# Fitting a nanobody to a Microbacterium phosphopantetheinyl transferase domain

The site poses a problem of covering a mostly nonpolar surface while accommodating the polar groups around it. The target is a 4'-phosphopantetheinyl transferase domain-containing protein from Microbacterium. It presents a helical face (Ile39, Thr42, Leu43, Ala45, Gly46, Met47) beside a loop (Gly13 to Pro15) and a strand carrying Val17 and Arg19. All structures and binding changes here are computed from modelled interfaces, not measured.

Target: MPDDAADDSMTAGAPVVIRRSGAVLAWTAAPFRTSARLIGRTLLAGMLAPGASLGQVCPACGGPHGPLLVRVGDAPGPLVSVSYADGFVAVGVAPEGARAFGIDVEFDDAATRRAVGEAIGARMVSSWTRGEAVAKARRTGLRGALPRTMPRRSADRSGSACHEPASAGRHDHDEWTTPAADAHRALGGFDIRIDSPRRAVLSVALA

Starting nanobody: EVQLVESGGGVVQPGGSLRLSCVASRIGYDLKWVAWYRQTPGNQRDWLATIVSEDLKWYADSVKGRFTVSRDNAKNTVYLQMNSLRPEDTALYYCRDEVNDYWGQGTLVTVSS

Predicted structure:
């Protein structure tokens, strides 16, 4: 029987849920012809307390794009973040009291590593995903802004974005902080290496 | 502080059916993201099925087509319907709240003639 028609079953496995640094994170491959946005919202809804609602209102135009915000009644809920890569969805809920939170996921293959090299002069996908996670965290936690439109991030990253993190000890090559020039607005973070169903890097920025 | 409670286990002949139930010990606790696992002696727990919503469910290949996970929102209960049972389905069955990491104590299913 044709095995090329079973892409949902080849990517299928339950969504992965982990907890790290007080955040709850989840990811899954989207089944064939299933909206990644619908999956992301459904996963977030399953991770939030009863009575929480998700909203997405662009602060510039009022349209249904822009940062995801959680409300519990009239009060703000926890910070959340969603990231997509082709057919892949990652979501996160920040720990209570977090001031900034952002995530970014990207596949870790040769084509993506070349694109990162061309875009920002780095060799690792984590250099890209850390910068994106930090940018999201700063927009959702510090002063909301439209999602970034910085495809030429090499110049911006050298001035403000995450580079190689300072060591935190142990086997913490995947833990990092923003550069010292941002000490009063410093963010910490970590990377999660995903091996299944495809190799990917998920970076999490948090303060 | 919250425990999940499985029920519905028992002895059944091969080819038979059984429905397991999962509830939370605390009244008003909302069961949303629930998975079913089973364990045979000396082995790790095997994942079987996950429900996040009635429209978003996953199954292990070993049970796909035979087992169905579902939810009754009025009773705040998650079910595992098991059909066409085989002797290799004999195990201790657990439900788990995947977000909050609460487990039940398990319910025993024995499939034998």
């Amino acid at each position: 029987m044709p095995d090329d028609a079973a892409d949902d079953s080849m990517t299928a496995g339950a969504p992965v849920v982990i907890r790290r640094s007080g955040a709850v994170l989840a990811w899954t491959a989207a089944p064939f012809r299933t909206s990644a946005r619908l999956i992301g919202r459904t996963l977030l809804a399953g991770m939030l307390a009863p009575g929480a609602s998700l909203g997405q209102v662009c602060p510039a135009c009022g349209g249904p794009h822009g940062p995801l915000l959680v409300r519990v009644g009239d009060a703000p809920g926890p910070l959340v973040s969603v990231s997509y890569a082709d057919g892949f969805v990652a979501v996160g809920v920040a720990p209570e009291g977090a001031r900034a939170f952002g995530i970014d996921v990207e596949f870790d293959d040769a084509a993506t590593r070349r694109a990162v090299g061309e875009a920002i002069g780095a060799r690792m996908v984590s250099s890209w995903t850390r910068g994106e996670a930090v940018a999201k965290a700063r927009r959702t936690g510090l002063r909301g802004a439209l999602p970034r439109t910085m495809p030429r991030r090499s110049a911006d990253r050298s001035g403000s974005a995450c580079h190689e993190p300072a060591s935190a000890g142990r086997h913490d090559h995947d833990e990092w902080t923003t550069p010292a020039a941002d000490a009063h607005r410093a963010l910490g973070g970590f990377d999660i290496r995903i091996d299944s169903p495809r190799r990917a890097v998920l970076s999490v920025a948090l303060a | 502080e919250v425990q999940l409670v499985e029920s519905g286990g028992g002895v059944v002949q091969p080819g038979g059916s059984l429905r397991l139930s999962c509830v939370a010990s605390r009244i008003g606790y909302d069961l949303k993201w629930v998975a079913w696992y089973r364990q045979t002696p000396g082995n790790q727990r095997d994942w079987l099925a996950t429900i996040v919503s009635e429209d978003l469910k996953w199954y292990a290949d070993s049970v796909k087509g035979r087992f169905t996970v579902s939810r009754d929102n009025a009773k705040n209960t998650v079910y595992l319907q098991m059909n066409s049972l085989r002797p290799e389905d004999t195990a201790l069955y657990y439900c788990r709240d995947e977000v909050n990491d609460y487990w039940g104590q398990g319910t025993l299913v024995t499939v034998s003639s």

Numbering is sequential along each chain, not an antibody scheme. Each step edits the baseline, the best nanobody so far.

## Val52Ile and Trp58Glu

With Val52Ile and Trp58Glu in CDR2, predicted binding falls far below the baseline. Val52 rests on target Thr42, and Trp58 covers the target's Gly13–Pro15 loop; the variant cannot be placed reliably. Replacing a broad ring with a carboxylate plausibly suits that nonpolar loop badly, though the edits are not separated.

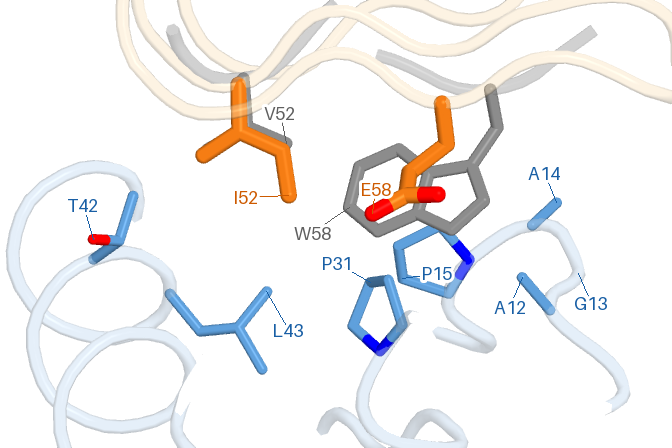
Trp58Glu and Val52Ile near target Gly13, Ala14, Pro15 and Thr42, with old side chains gray, new ones orange and target residues blue. Throughout, dashed lines are the polar contacts of just the one model drawn; the text counts only contacts that most of the models share.

## Lys32Ile

For Lys32Ile in CDR1, the prediction is a large loss. Lys32 lies against target Gly46 and hydrogen-bonds to the backbone of Ala45 and Leu48. A short, branched hydrocarbon may fit this helix end poorly, but the variant has no dependable pose to inspect.

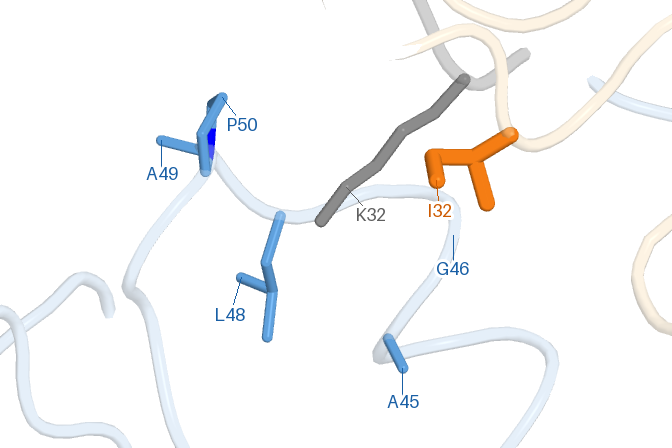
Lys32Ile near target Ala45, Gly46 and Leu48.

## Trp33Phe and Ser53Thr

Trp33Phe in CDR1 with Ser53Thr in CDR2 probably leaves modelled affinity unchanged. Phenylalanine covers the same target patch as tryptophan: Pro15, Val17, Leu43, Gly46 and Met47. Threonine, like serine, only grazes target Thr42, and binder Thr50 picks up target Pro15. The smaller ring appears sufficient, but neither edit is kept.

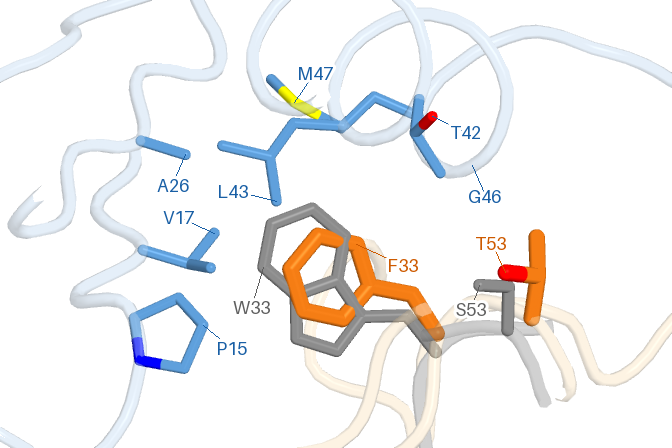
Trp33Phe and Ser53Thr near target Pro15, Val17, Thr42, Leu43 and Met47.

## Ser53Arg

Predicted binding for Ser53Arg is stronger than the baseline's. Where serine hardly reaches target Thr42, arginine lies against Ala45. No salt bridge appears, so the benefit probably comes from a long side chain extending along the helix. Arg53 is carried forward.

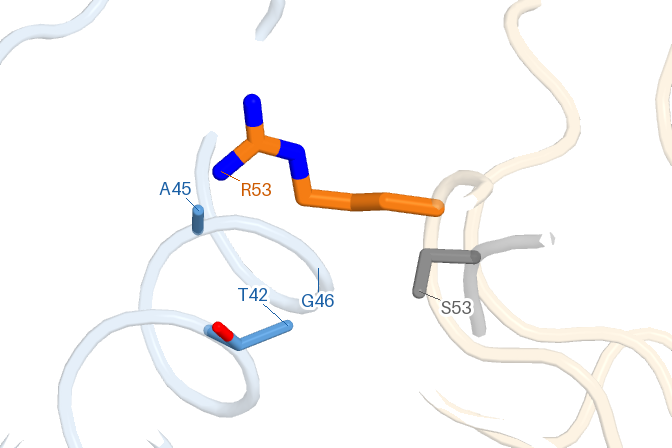
Ser53Arg near target Thr42, Ala45 and Gly46.

## Val99Leu and Asn100Ser

Val99Leu and Asn100Ser in CDR3 give a predicted loss. Leucine keeps valine's contact with target Met47 and its backbone hydrogen bond to Arg19, and binder Arg53 adds target Gly46. Serine, however, loses asparagine's hydrogen bond to Arg19. That may contribute, but the pair cannot apportion the cost.

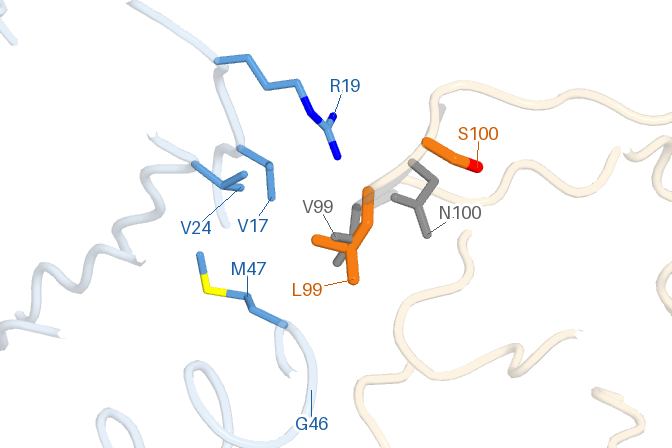
Val99Leu and Asn100Ser near target Arg19 and Met47.

## Trp33Phe and Val99Pro

Trp33Phe with Val99Pro raises expected affinity. Phe33 holds the nonpolar patch, giving up only target Ala26. Pro99 still touches target Met47 but, lacking an amide hydrogen, drops the backbone bond to Arg19.

The CDR3 contacts reorganize around that target arginine: Glu98 takes over the backbone bond, Asp101 settles against it, Asn100 loses its hydrogen bond, and Arg96 brings a like charge close. Proline may steady this arrangement, although its effect is not isolated. Both edits enter the baseline.

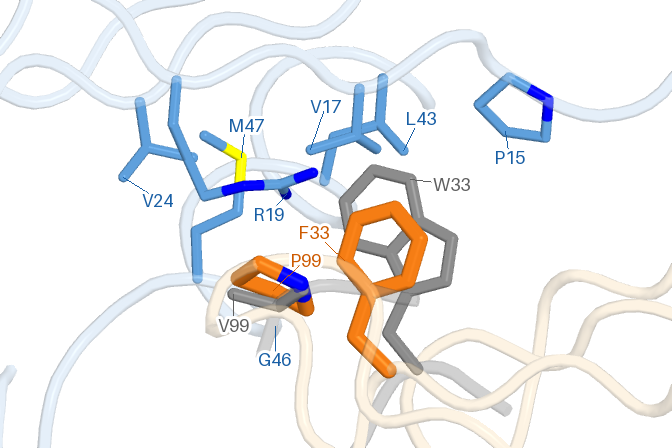
Trp33Phe and Val99Pro near target Pro15, Val17, Arg19, Leu43 and Met47.

## Val52Met and Leu56Met

With Val52Met and Leu56Met in CDR2, computed binding is much weaker. The methionines keep their predecessors' target partners, Thr42 and Leu43 for position 52, Ile39 and Thr42 for position 56. Yet binder Phe33 loses target Gly46 and Met47, and binder Arg53 loses Ala45. The longer chains may prop the nanobody away from the helix.

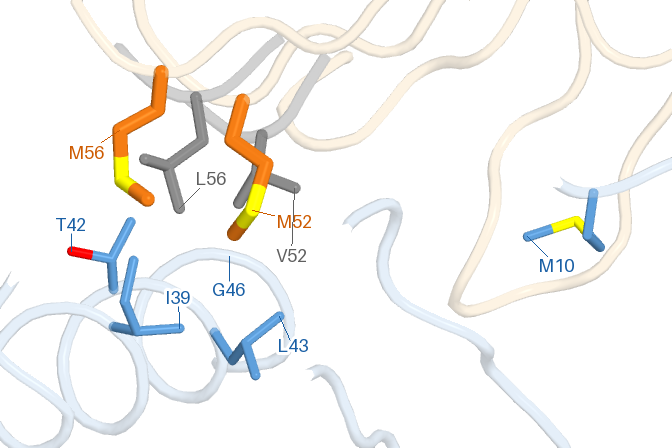
Leu56Met and Val52Met near target Ile39, Thr42 and Leu43.

## Arg53Leu and Pro99Leu

The predicted result for Arg53Leu with Pro99Leu is a loss. Position 53 shifts from target Thr42 and Ala45 to Ala45 and Gly46. Leu99 keeps target Met47 and restores the backbone bond to Arg19, from which binder Arg96 withdraws. Binder Trp58 also gains a hydrogen bond to target Thr28. Against this, binder Phe33 loses target Gly46 and Lys32 its bond to Ala45, suggesting a less favorable seating on the helix.

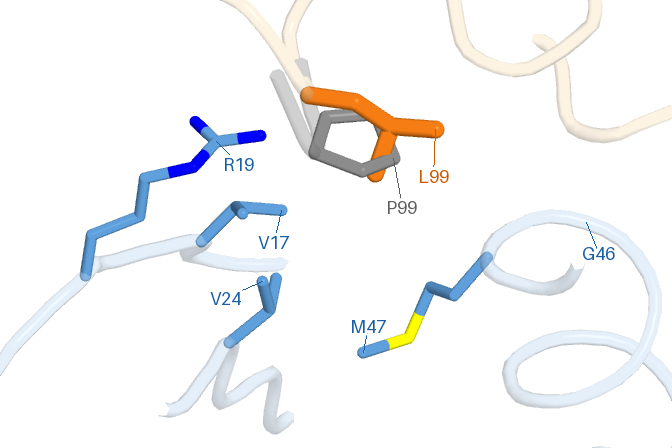
Pro99Leu near target Arg19 and Met47.

## Asp55Leu

Asp55Leu in CDR2 looks neutral for predicted affinity. Aspartate has no consistent target partner, whereas leucine reaches Thr42, and binder Glu98 adds target Val17. Extra contact at this edge seems to buy little, so Asp55 stays.

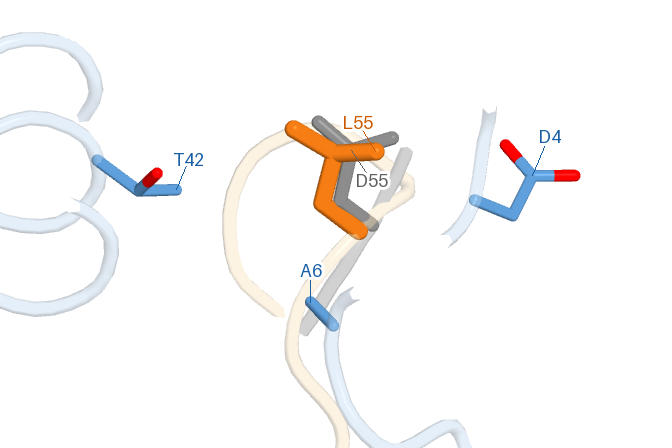
Asp55Leu near target Asp4, Ala6 and Thr42.

## Tyr59Phe

Modelled binding for Tyr59Phe in CDR2 is about level with the baseline. Tyrosine makes no lasting contact, while phenylalanine hydrogen-bonds to target Thr11 through its backbone. The hydroxyl appears unimportant, and the edit is not kept.

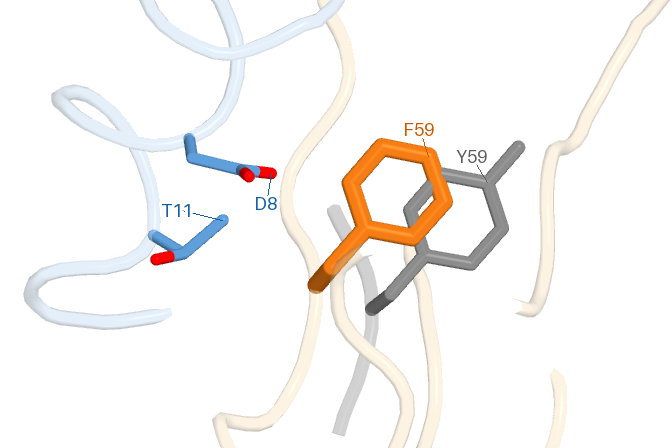
Tyr59Phe near target Asp8 and Thr11.

## Phe33Tyr

Phe33Tyr brings a predicted loss. The ring retains target Val17, Leu43, Gly46 and Met47 but loses Pro15. The added hydroxyl finds no hydrogen-bond partner on the target and probably sits uneasily in this greasy patch.

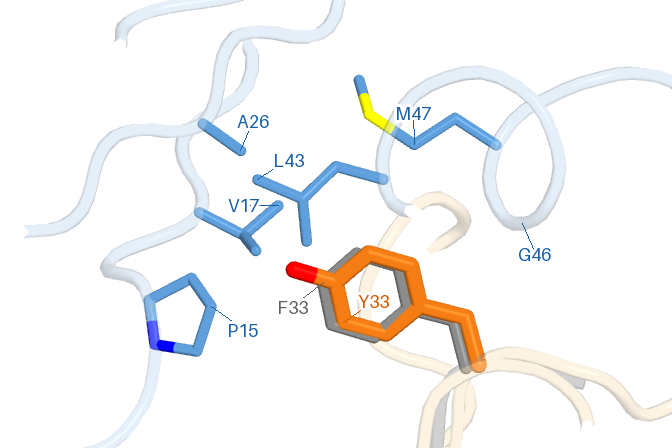
Phe33Tyr near target Pro15, Val17, Leu43 and Met47.

## Gly28Thr and Tyr29Ser

Gly28Thr and Tyr29Ser in CDR1 yield a computed gain. A glancing contact with target Pro50 passes from position 28 to 29, and binder Lys32 loses its hydrogen bonds to target Ala45 and Leu48. These contacts do not explain the gain, though they suggest those bonds are dispensable. Both edits are carried forward.

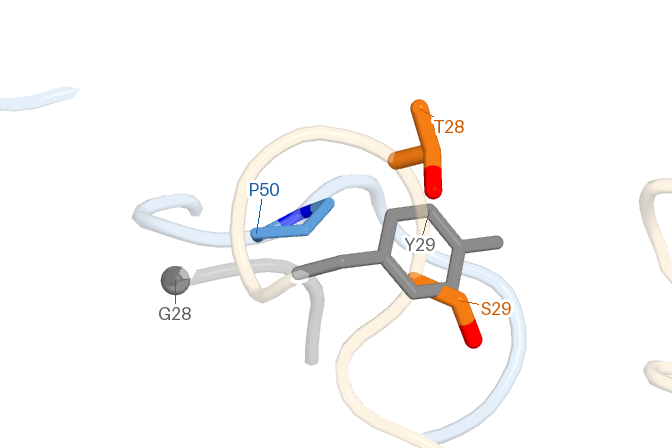
Gly28Thr and Tyr29Ser near target Pro50, with the old binder laid onto the new pose.

## Phe33Ala and Pro99Val

With Phe33Ala and Pro99Val, expected binding drops steeply. Phe33 spans the nonpolar patch and Pro99 adjoins it at target Met47; without them, no convincing pose emerges. A methyl group could hardly replace the ring, although the change at 99 may share the cost.

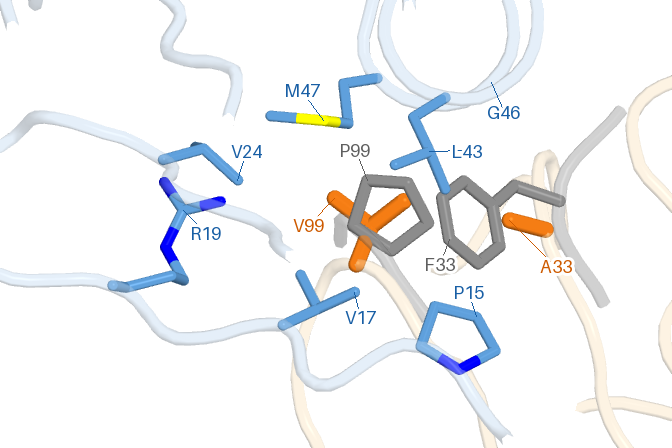
Pro99Val and Phe33Ala near target Pro15, Val17, Arg19, Leu43 and Met47.

## Arg53Thr and Pro99Val

Arg53Thr with Pro99Val gives a large predicted loss. Threonine gives up target Ala45 and only brushes Thr42, while binder Val52 loses target Leu43. Val99 keeps target Met47 and regains the backbone bond to Arg19. Reduced coverage of the helix is a plausible cause, but it is confounded with removing the proline.

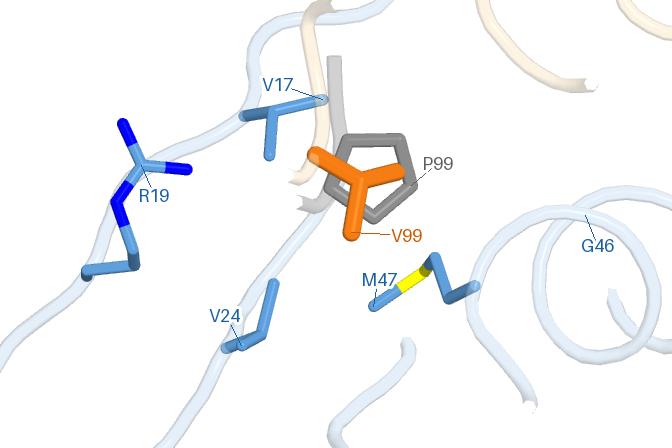
Pro99Val near target Arg19 and Met47.

## Phe33Leu

Phe33Leu lowers modelled affinity. Leucine loses target Pro15 and only skims Val17, Leu43, Gly46 and Met47. Being hydrophobic is apparently not enough: the patch seems to need a flat ring's breadth.

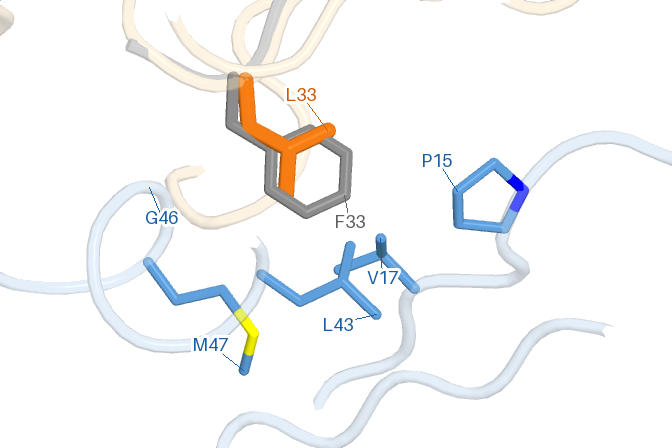
Phe33Leu near target Pro15, Val17, Leu43 and Met47.

## What the target asks of a binder

The best design carries Gly28Thr, Tyr29Ser, Trp33Phe, Ser53Arg and Val99Pro. It is predicted to bind far better than the start, with a confidently modelled interface.

Best nanobody: EVQLVESGGGVVQPGGSLRLSCVASRITSDLKFVAWYRQTPGNQRDWLATIVREDLKWYADSVKGRFTVSRDNAKNTVYLQMNSLRPEDTALYYCRDEPNDYWGQGTLVTVSS

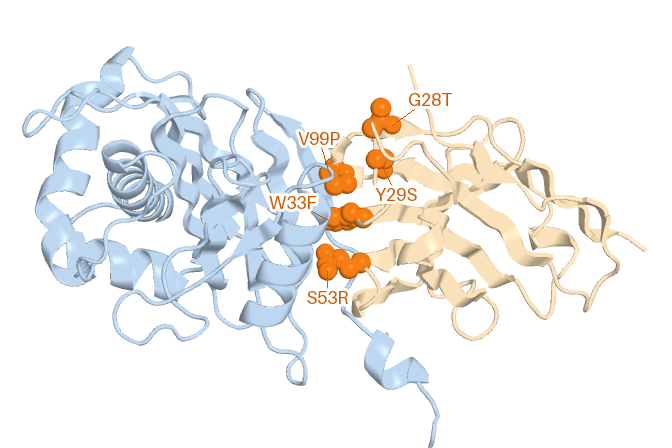
The whole complex, target pale blue and binder pale orange, with side chains that differ from the start as orange spheres.

The predictions favor an aromatic ring without a hydroxyl at binder position 33, covering target Pro15, Val17, Leu43, Gly46 and Met47. Along the helix, they favor branched Val52 and Leu56 around target Thr42, with a long arginine at 53 reaching Ala45. Binder Trp58 and framework Trp47 cover the target's Gly13–Pro15 loop, and binder Asp30 meets target Pro50.

In CDR3, the favored arrangement puts Pro99 on target Met47, while Glu98 bonds to target Arg19 through its backbone and Asp101 forms a salt bridge with it. The evidence for proline, as for Thr28 and Ser29 in the binder, comes only from paired edits.

The predictions argue against tyrosine or leucine at 33, isoleucine at 32, and methionines at both 52 and 56. Alanine at 33 and glutamate at 58 are suspect too, though neither is tested alone. Added contacts at 55 and 59 bring no predicted benefit, so close coverage of the nonpolar center appears to matter most.